Design review: a nanobody against a DUF4376 domain-containing protein

The target is a DUF4376 domain-containing protein from the bacterium Phenylobacterium deserti; the sequence used may be one domain of it.

Target sequence: MPQPFEAFRRRKLAEVNAAYAEYLAKGFPTAPFEGEPEPETLQCRHDTDRTNWISLQIACFATRDAGLEGELIPAPGIRCTSNRMYRITYGDALARLWVLFDQANAAQANFWRLKDAVRDCPTRQALNDIDLSEGWP

The site has three parts. One is a helical face with A95, W98, D102, Q103 and A106, with Y23 and K26 on a neighbouring helix. The second is a loop from G27 to E34, rich in nonpolar residues but ending in an acid. The third is a short stretch near the C-terminus, with S133, W136 and P137. The binder is a nanobody, numbered sequentially along the chain shown.

Starting binder: QVQLQESGGGLVQPGGSLRLSCAASGSTFSRLNVGWYRQAPGKQRELVAAITRSGNTYYADSVKGRFTISRDNAKNTVYLQMNSLKPEDTAVYYCTASSFREQGYYWGQGTQVTVSS

Structure prediction before any mutation:
């Protein structure tokens, strides 16, 4: 039975999943908030985090369409990995979300690329040659 | 550690143009997200424009149609082309960058832009 090769492939897939999770766990640096010199990071570790950011992005686009991007987002604002919360304008939030999603989407694309590469490998040598550190934005 | 150096500021008459440059070193430039903030005396700083590592751009409403941000990865430089300048554009302009790899956010020293007759 060809169990050793398929077991090796399954292990490599698990390592790809772990690499992606480790990448996301670092958090996403964002510009310091007005009046605060301390750096902040945004969390986008999983679908729930991403859904919350998407909900804010939808509101940001709606206020932009209405000419209201100078209004403050609802309290308590954006919560960062520090657990500090910031009420910023919709325009500022949108700018930060553009950066966050650009980075997160590129990471997801690399995750899919690596999974496809592992799934499509024809030999053990080809699996060994896949560099799991390659391609992360 | 990323280091940022702004240049191109100066005195210009209303309706004039300036191009700011931000040269980056100390990290792979193509991975940086770069922004321009400005701060006028007595006012809080505000984001003016930003360009992500992939080339997506953002502009504050106050500068849309007048300012253009661009990047030249071969020269490790981000540009802010400022046209149709107004007195209210007078401020110190700061280049900023974020790097996922270094998990950091960096500021340049600033360059003065003064729009006055």
């Amino acid at each position: 039975m060809p169990q050793p090769f398929e077991a090796f492939r399954r292990r490599k897939l698990a390592e790809v999943n772990a690499a992606y999770a480790e990448y996301l766990a670092k958090g996403f640096p964002t510009a310091p908030f007005e009046g605060e010199p301390e750096p902040e990071t945004l969390q986008c570790r999983h679908d729930t985090d991403r859904t919350n950011w998407i909900s804010l992005q939808i509101a940001c686009f709606a206020t932009r369409d209405a000419g209201l991007e100078g209004e403050l987002i609802p309290a308590p604002g954006i919560r960062c990995t520090s657990n500090r919360m910031y009420r910023i304008t919709y325009g500022d939030a949108l700018a930060r979300l553009w950066v966050l999603f650009d980075q997160a989407n590129a990471a997801q694309a690399n995750f899919w690329r690596l999974k496809d590469a592992v799934r499509d490998c024809p030999t053990r040598q080809a699996l060994n040659d896949i560099d799991l550190s390659e391609g992360w934005p | 550690q990323v280091q940022l150096q702004e240049s191109g500021g100066g005195l210009v008459q209303p309706g004039g143009s300036l191009r700011l440059s931000c040269a980056a070193s100390g990290s792979t430039f193509s991975r940086l997200n770069v922004g321009w903030y400005r701060q006028a005396p007595g006012k809080q700083r505000e984001l003016v424009a930003a360009i992500t590592r992939s080339g997506n751009t953002y502009y504050a409403d106050s500068v849309k149609g007048r300012f253009t941000i661009s990047r030249d990865n071969a020269k490790n430089t981000v540009y802010l082309q400022m046209n149709s300048l107004k007195p209210e554009d007078t401020a110190v302009y700061y280049c900023t960058a974020s790097s996922f790899r270094e998990q950091g956010y960096y500021w340049g020293q600033g360059t003065q832009v003064t729009v006055s007759s």

In the starting model, the binder's CDR2 lay along the target's helix around D102, its CDR3 reached the G27 to P32 loop, and its framework residues Q44 and R45 met E34. Structures and binding changes alike were computed, and no measurement has confirmed them.

For the T52N + S98A variant, the predicted strength of binding shrank. In the parent sequence, T52 in CDR2 packed on the target's V99 and D102, while S98 in CDR3 only grazed P29 and V99. The model gave no dependable placement for the new side chains. Asparagine lacks threonine's methyl group, which may have mattered beside V99, but the two mutations were not separated. The parent sequence stayed.

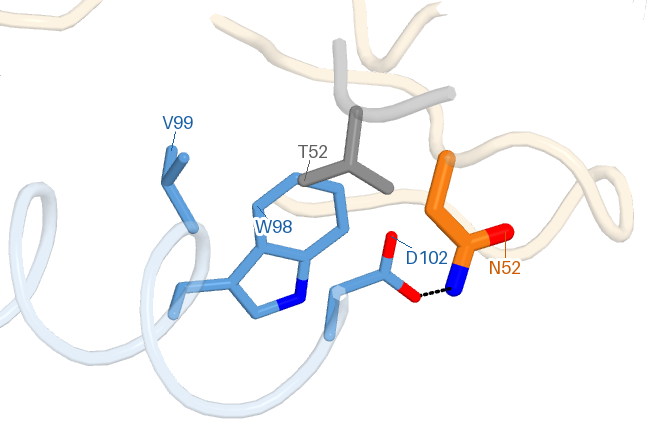
Close-up of T52N, with the old side chain gray, the new one orange and the target's W98, V99 and D102 blue. Only one of the repeated predictions is pictured each time, with dashes for its possible hydrogen bonds; the text goes by what most predictions agree on, which may be fewer bonds.

Note re N56D + T57V: predicted to weaken affinity for the target. Both residues sit in CDR2. N56 had packed on the target's W98 and hydrogen-bonded to D102; T57 had only light contact with W98. The new contacts could not be modelled reliably. An aspartate at 56 would bring a negative charge towards the acidic D102, a likely source of repulsion, though T57V may have contributed. The parent sequence was kept.

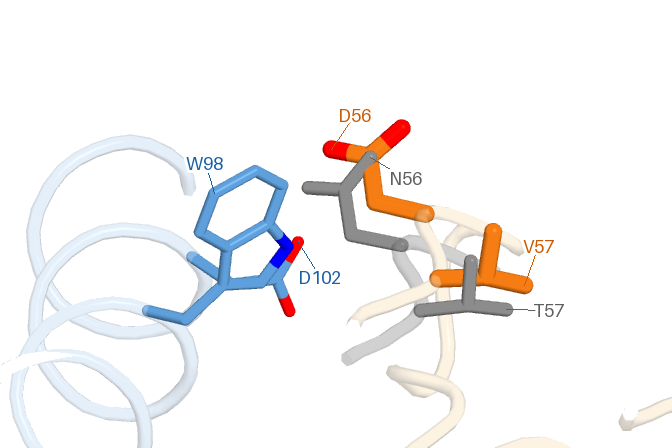
Close-up of N56D and T57V with the target's W98 and D102.

Here's my read on T52K + S98V: probably a large loss in affinity. The same two positions were involved as in the first step, with T52 against the target's V99 and D102 and S98 at the edge of P29 and V99. No trustworthy pose emerged for the variant. Lysine could in principle attract D102, so charge alone does not account for the result; its bulk may have suited the space poorly. The parent sequence was unchanged.

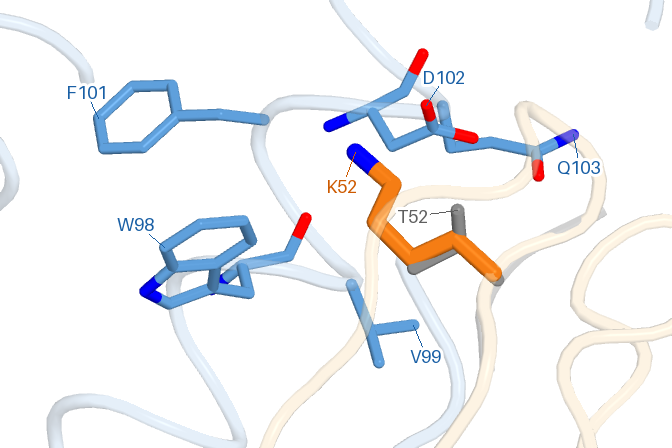
Close-up of T52K, laid onto the earlier design's pose, with the target's W98, V99, F101, D102 and Q103.

For the Y105R variant, the predicted strength of binding shrank greatly. Y105, in CDR3, had packed on the target's T30, A31 and P32. The model could not settle where the arginine would go. This was a lone mutation, so the loss belongs to it: a charged side chain probably replaced an aromatic ring poorly on this largely nonpolar loop. The parent sequence stayed in place.

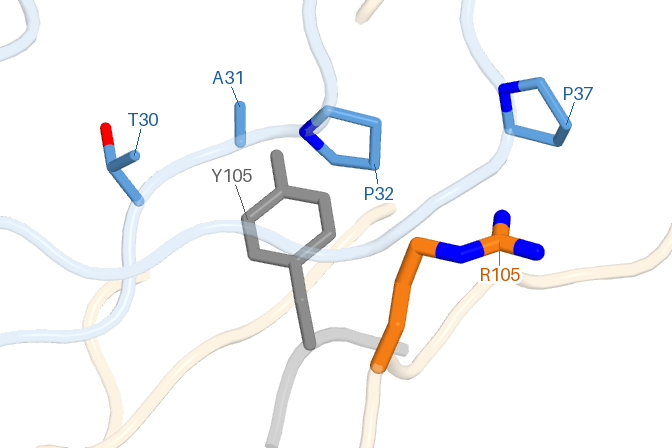
Close-up of Y105R, laid onto the earlier design's pose, with the target's T30, A31, P32 and P37.

Note re S98D + F100I: predicted to weaken affinity for the target severely. Both are CDR3 positions. F100 had packed on the target's Y23, K26, F28 and Q103, and S98 had brushed P29 and V99. The variant's contacts were not resolved with confidence. Isoleucine gives up the aromatic ring, and aspartate brings a charge towards nonpolar neighbours; either could have hurt, and the pair cannot be untangled. The parent sequence was retained.

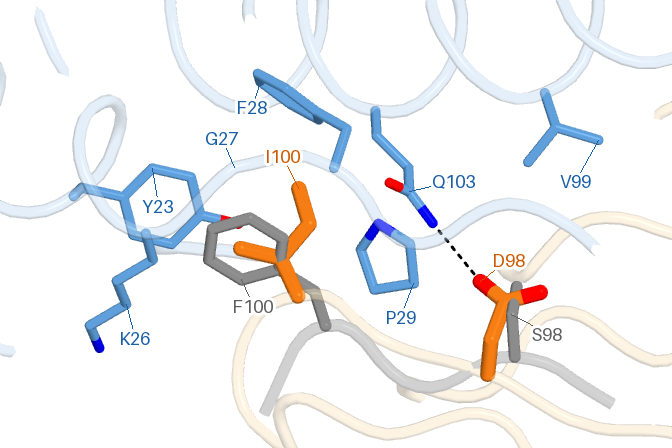
Close-up of F100I and S98D with the target's Y23, K26, G27, F28, P29, V99 and Q103.

Here's my read on S54D + R101T: probably a large loss in affinity. S54, in CDR2, had hydrogen-bonded to the target's D102; R101, in CDR3, had made only marginal contact with W136. The replacement contacts remained uncertain. Placing an aspartate near D102 probably set two negative charges against each other, but the share due to R101T is unknown. The parent sequence carried on as before.

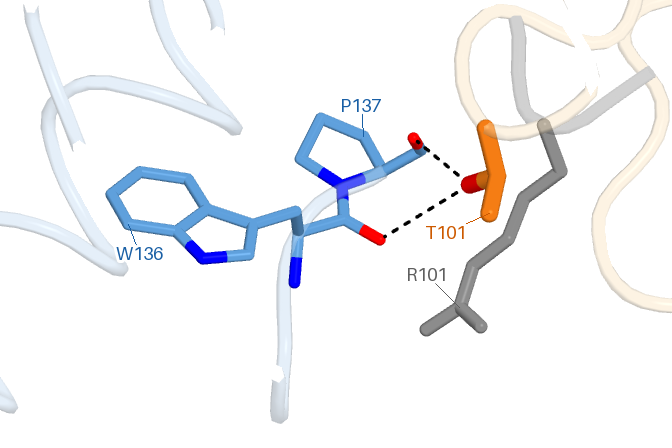
Close-up of R101T with the target's W136 and P137.

For the Y58L variant, the predicted strength of binding grew. In the parent sequence, the side chain of Y58, in CDR2, hydrogen-bonded to the backbone of the target's G91 and packed on A95. L58 gave up that hydrogen bond and packed on L94, A95 and W98 instead. The wider nonpolar contact probably repaid the lost polar one. Y58L became part of the parent sequence.

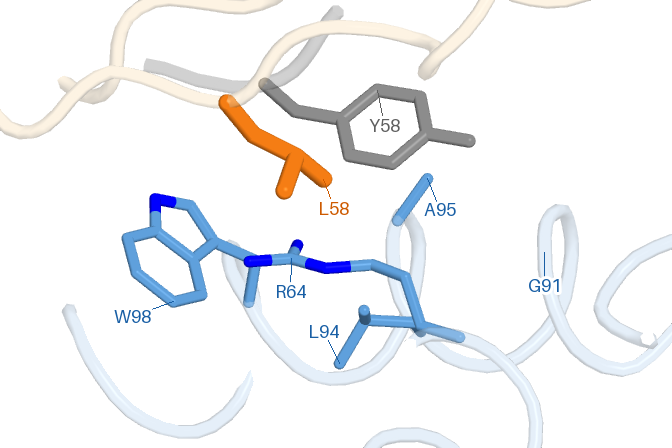
Close-up of Y58L with the target's R64, G91, L94, A95 and W98.

Note re R53H + F100T: predicted to improve affinity for the target. In CDR2, R53 had formed a salt bridge with the target's D102 and a hydrogen bond to its backbone; H53 hydrogen-bonded to D102 and packed on D102, Q103 and P137. In CDR3, F100 had packed on Y23, K26, F28 and Q103; T100 kept contact with Y23 and hydrogen-bonded to Q103 and the backbone of G27. The binder's N33 also gained a hydrogen bond to the target's Q103. These new polar contacts may have helped, but the mutations came together and neither can claim the gain. Both entered the parent sequence.

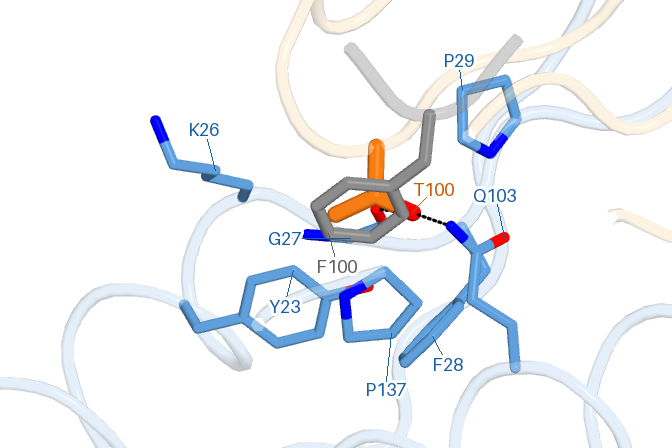
Close-up of F100T with the target's Y23, K26, G27, F28, P29, Q103 and P137.

Here's my read on T100Q: probably a loss in affinity. T100 had packed on the target's Y23 and hydrogen-bonded to Q103 and the backbone of G27. Q100 packed on Y23, K26 and F28 and hydrogen-bonded to the backbone of Y23, but lost both earlier hydrogen bonds. The binder's Q103 also lost its hydrogen bond to the backbone of K26. The longer side chain probably disturbed a compact polar arrangement. The parent sequence kept T100.

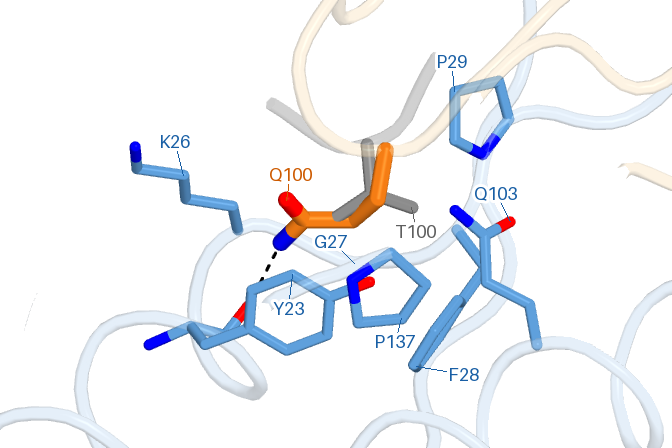
Close-up of T100Q with the target's Y23, K26, G27, F28, P29, Q103 and P137.

For the T52Y + H53E variant, the predicted strength of binding shrank greatly. By this stage the binder's T52 both packed on and hydrogen-bonded to the target's D102, and H53 contacted D102, Q103 and P137. The variant's own contacts could not be trusted. Glutamate at 53 probably met repulsion from D102, while tyrosine at 52 is much bulkier than threonine; their effects were not isolated. The parent sequence remained as it was.

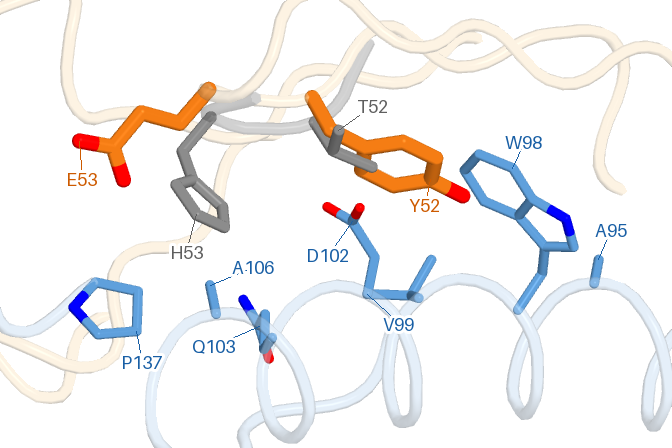
Close-up of T52Y and H53E with the target's A95, W98, V99, D102, Q103, A106 and P137.

Note re R31F + Y105I: predicted to weaken affinity for the target severely. R31, in CDR1, had hydrogen-bonded to the backbone of the target's W136 and packed on P137. Y105 had packed on T30, A31, P32 and P39. The model left the new arrangement unclear. Phenylalanine cannot replace arginine's side-chain hydrogen bond, and isoleucine has no aromatic ring, but blame cannot be divided between them. Neither mutation was carried forward.

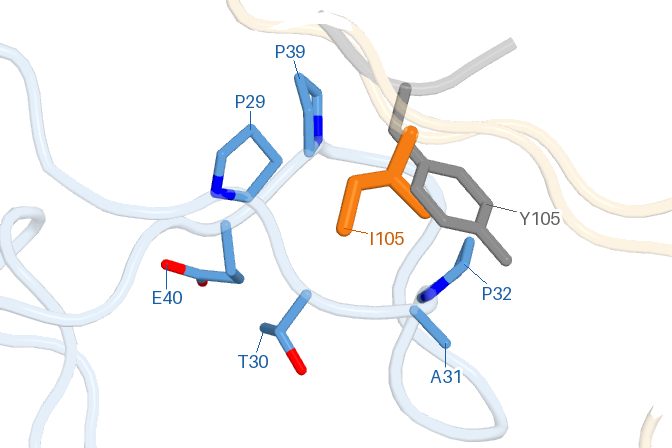
Close-up of Y105I with the target's P29, T30, A31, P32, P39 and E40.

Here's my read on S98Y + Y105I: probably a large loss in affinity. S98 had only skimmed the target's P29, whereas Y105 covered T30, A31, P32 and P39. Again, the new contacts were unresolved. Isoleucine is nonpolar but not aromatic, so greasiness alone may not be enough at 105; the bulk added at 98 is an equally open explanation. The parent sequence held.

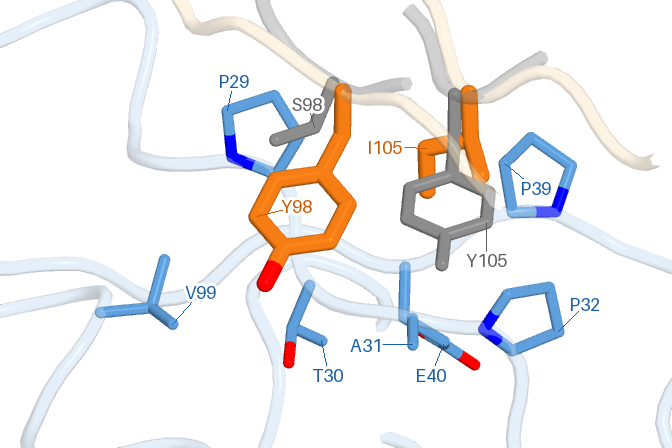
Close-up of Y105I and S98Y with the target's P29, T30, A31, P32, P39, E40 and V99.

For the T52S variant, the predicted strength of binding shrank. S52 kept both the packing and the hydrogen bond that T52 had made with the target's D102. Elsewhere, the binder's R31 lost its contacts with W136 and P137, and H53 no longer packed on D102. Serine differs from threonine by one missing methyl group, so that small nonpolar piece probably matters. The parent sequence kept T52.

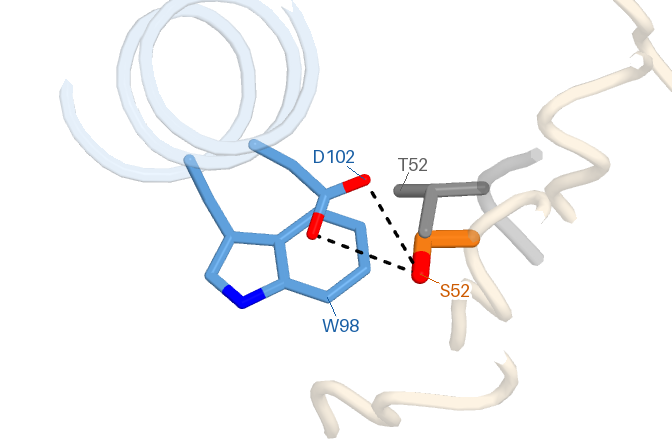
Close-up of T52S with the target's W98 and D102.

Note re H53F + S54N: predicted to leave affinity for the target about as it was. F53 lost the hydrogen bond to the target's D102 but packed on Q103, A106 and P137. N54 kept the hydrogen bond to D102 and added packing on it. Nonpolar contact may have offset the lost polar one, though the pair hides the individual effects. The parent sequence was not changed.

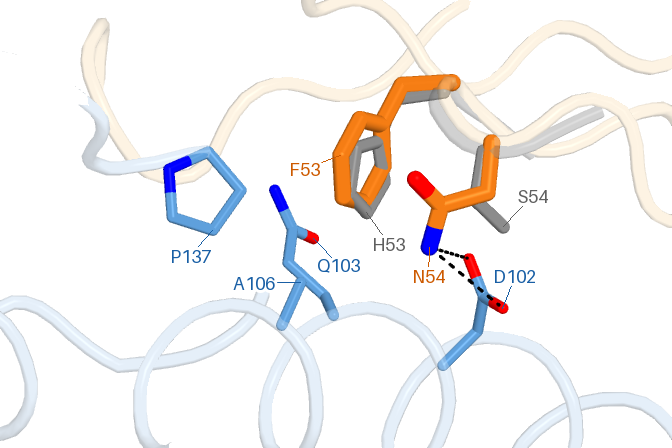
Close-up of H53F and S54N with the target's D102, Q103, A106 and P137.

Here's my read on H53D + L58G: probably a large loss in affinity. H53 had contacted the target's D102, Q103 and P137, and L58 had packed on A95 and W98. The model offered no firm view of the replacements. Aspartate probably faced repulsion from D102, while glycine has no side chain with which to cover A95 and W98. Either change could have dominated. The parent sequence stood.

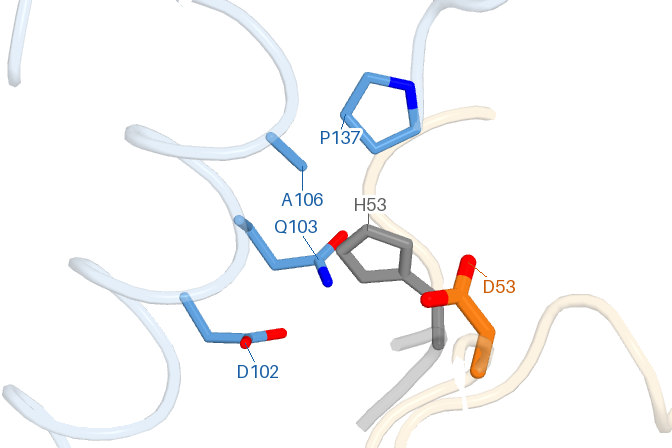
Close-up of H53D with the target's D102, Q103, A106 and P137.

For the H53N variant, the predicted strength of binding grew. H53's contacts with the target's D102 and P137 gave way to a single hydrogen bond from N53 to Q103. The binder's R31 lost its contacts with W136 and P137, but R45 gained a salt bridge and a backbone hydrogen bond to E34, and T52 now packed on W98. A small, neutral, polar side chain probably suits position 53, with the distant gains perhaps contributing. H53N joined the parent sequence.

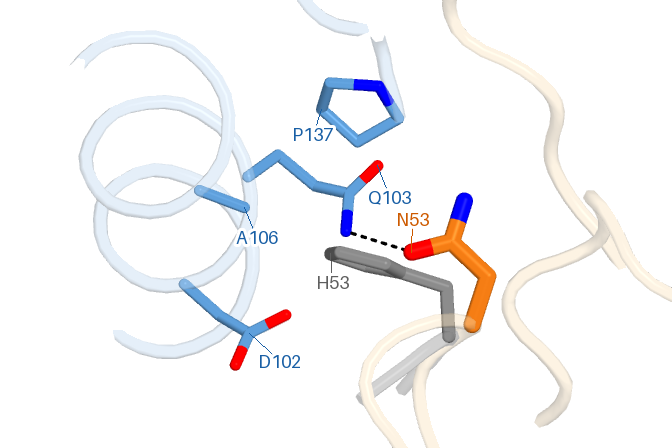
Close-up of H53N with the target's D102, Q103, A106 and P137.

That last variant was the overall best, predicted to bind far more strongly than the starting design. It carries R53N, Y58L and F100T.

Final binder: QVQLQESGGGLVQPGGSLRLSCAASGSTFSRLNVGWYRQAPGKQRELVAAITNSGNTLYADSVKGRFTISRDNAKNTVYLQMNSLKPEDTAVYYCTASSTREQGYYWGQGTQVTVSS

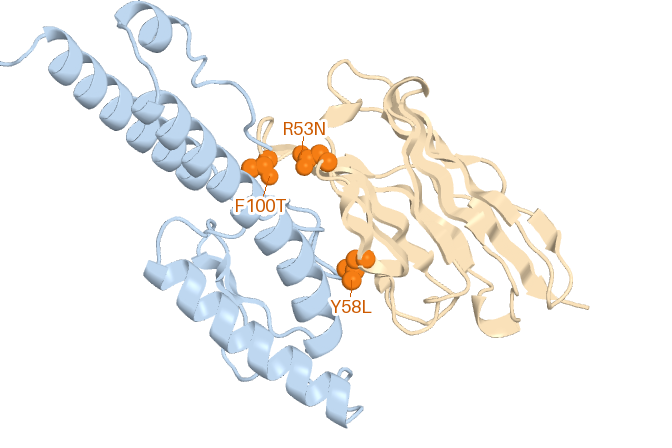
The whole final complex, with the target pale blue, the binder pale orange, and the side chains that differ from the start shown as orange spheres.

Taken together, the predictions favor a binder that reads this site in patches. Around the target's D102, they favor small, neutral, polar side chains: threonine at 52, asparagine at 56, and serine or perhaps asparagine at 54. Every variant placing an acid at 53, 54 or 56 lost ground, although each carried a second mutation. Position 53 tolerated several neutral side chains, with asparagine the best so far. Threonine at 52 looks hard to replace, since even serine alone was worse.

Against A95 and W98, leucine at 58 is favored over tyrosine. On the loop from P29 to P32, an aromatic side chain at 105 looks important: arginine alone cost a great deal, and isoleucine failed in both of its pairings. At 100, threonine is favored over glutamine, while its advantage over phenylalanine was seen only alongside R53H. Position 98 is best left as serine for now, since all four replacements came in losing pairs. In the final model, R45 pairs with the acidic E34 and R101 hydrogen-bonds to the backbone of S133 and W136, so both arginines seem worth keeping, though neither has been tested alone.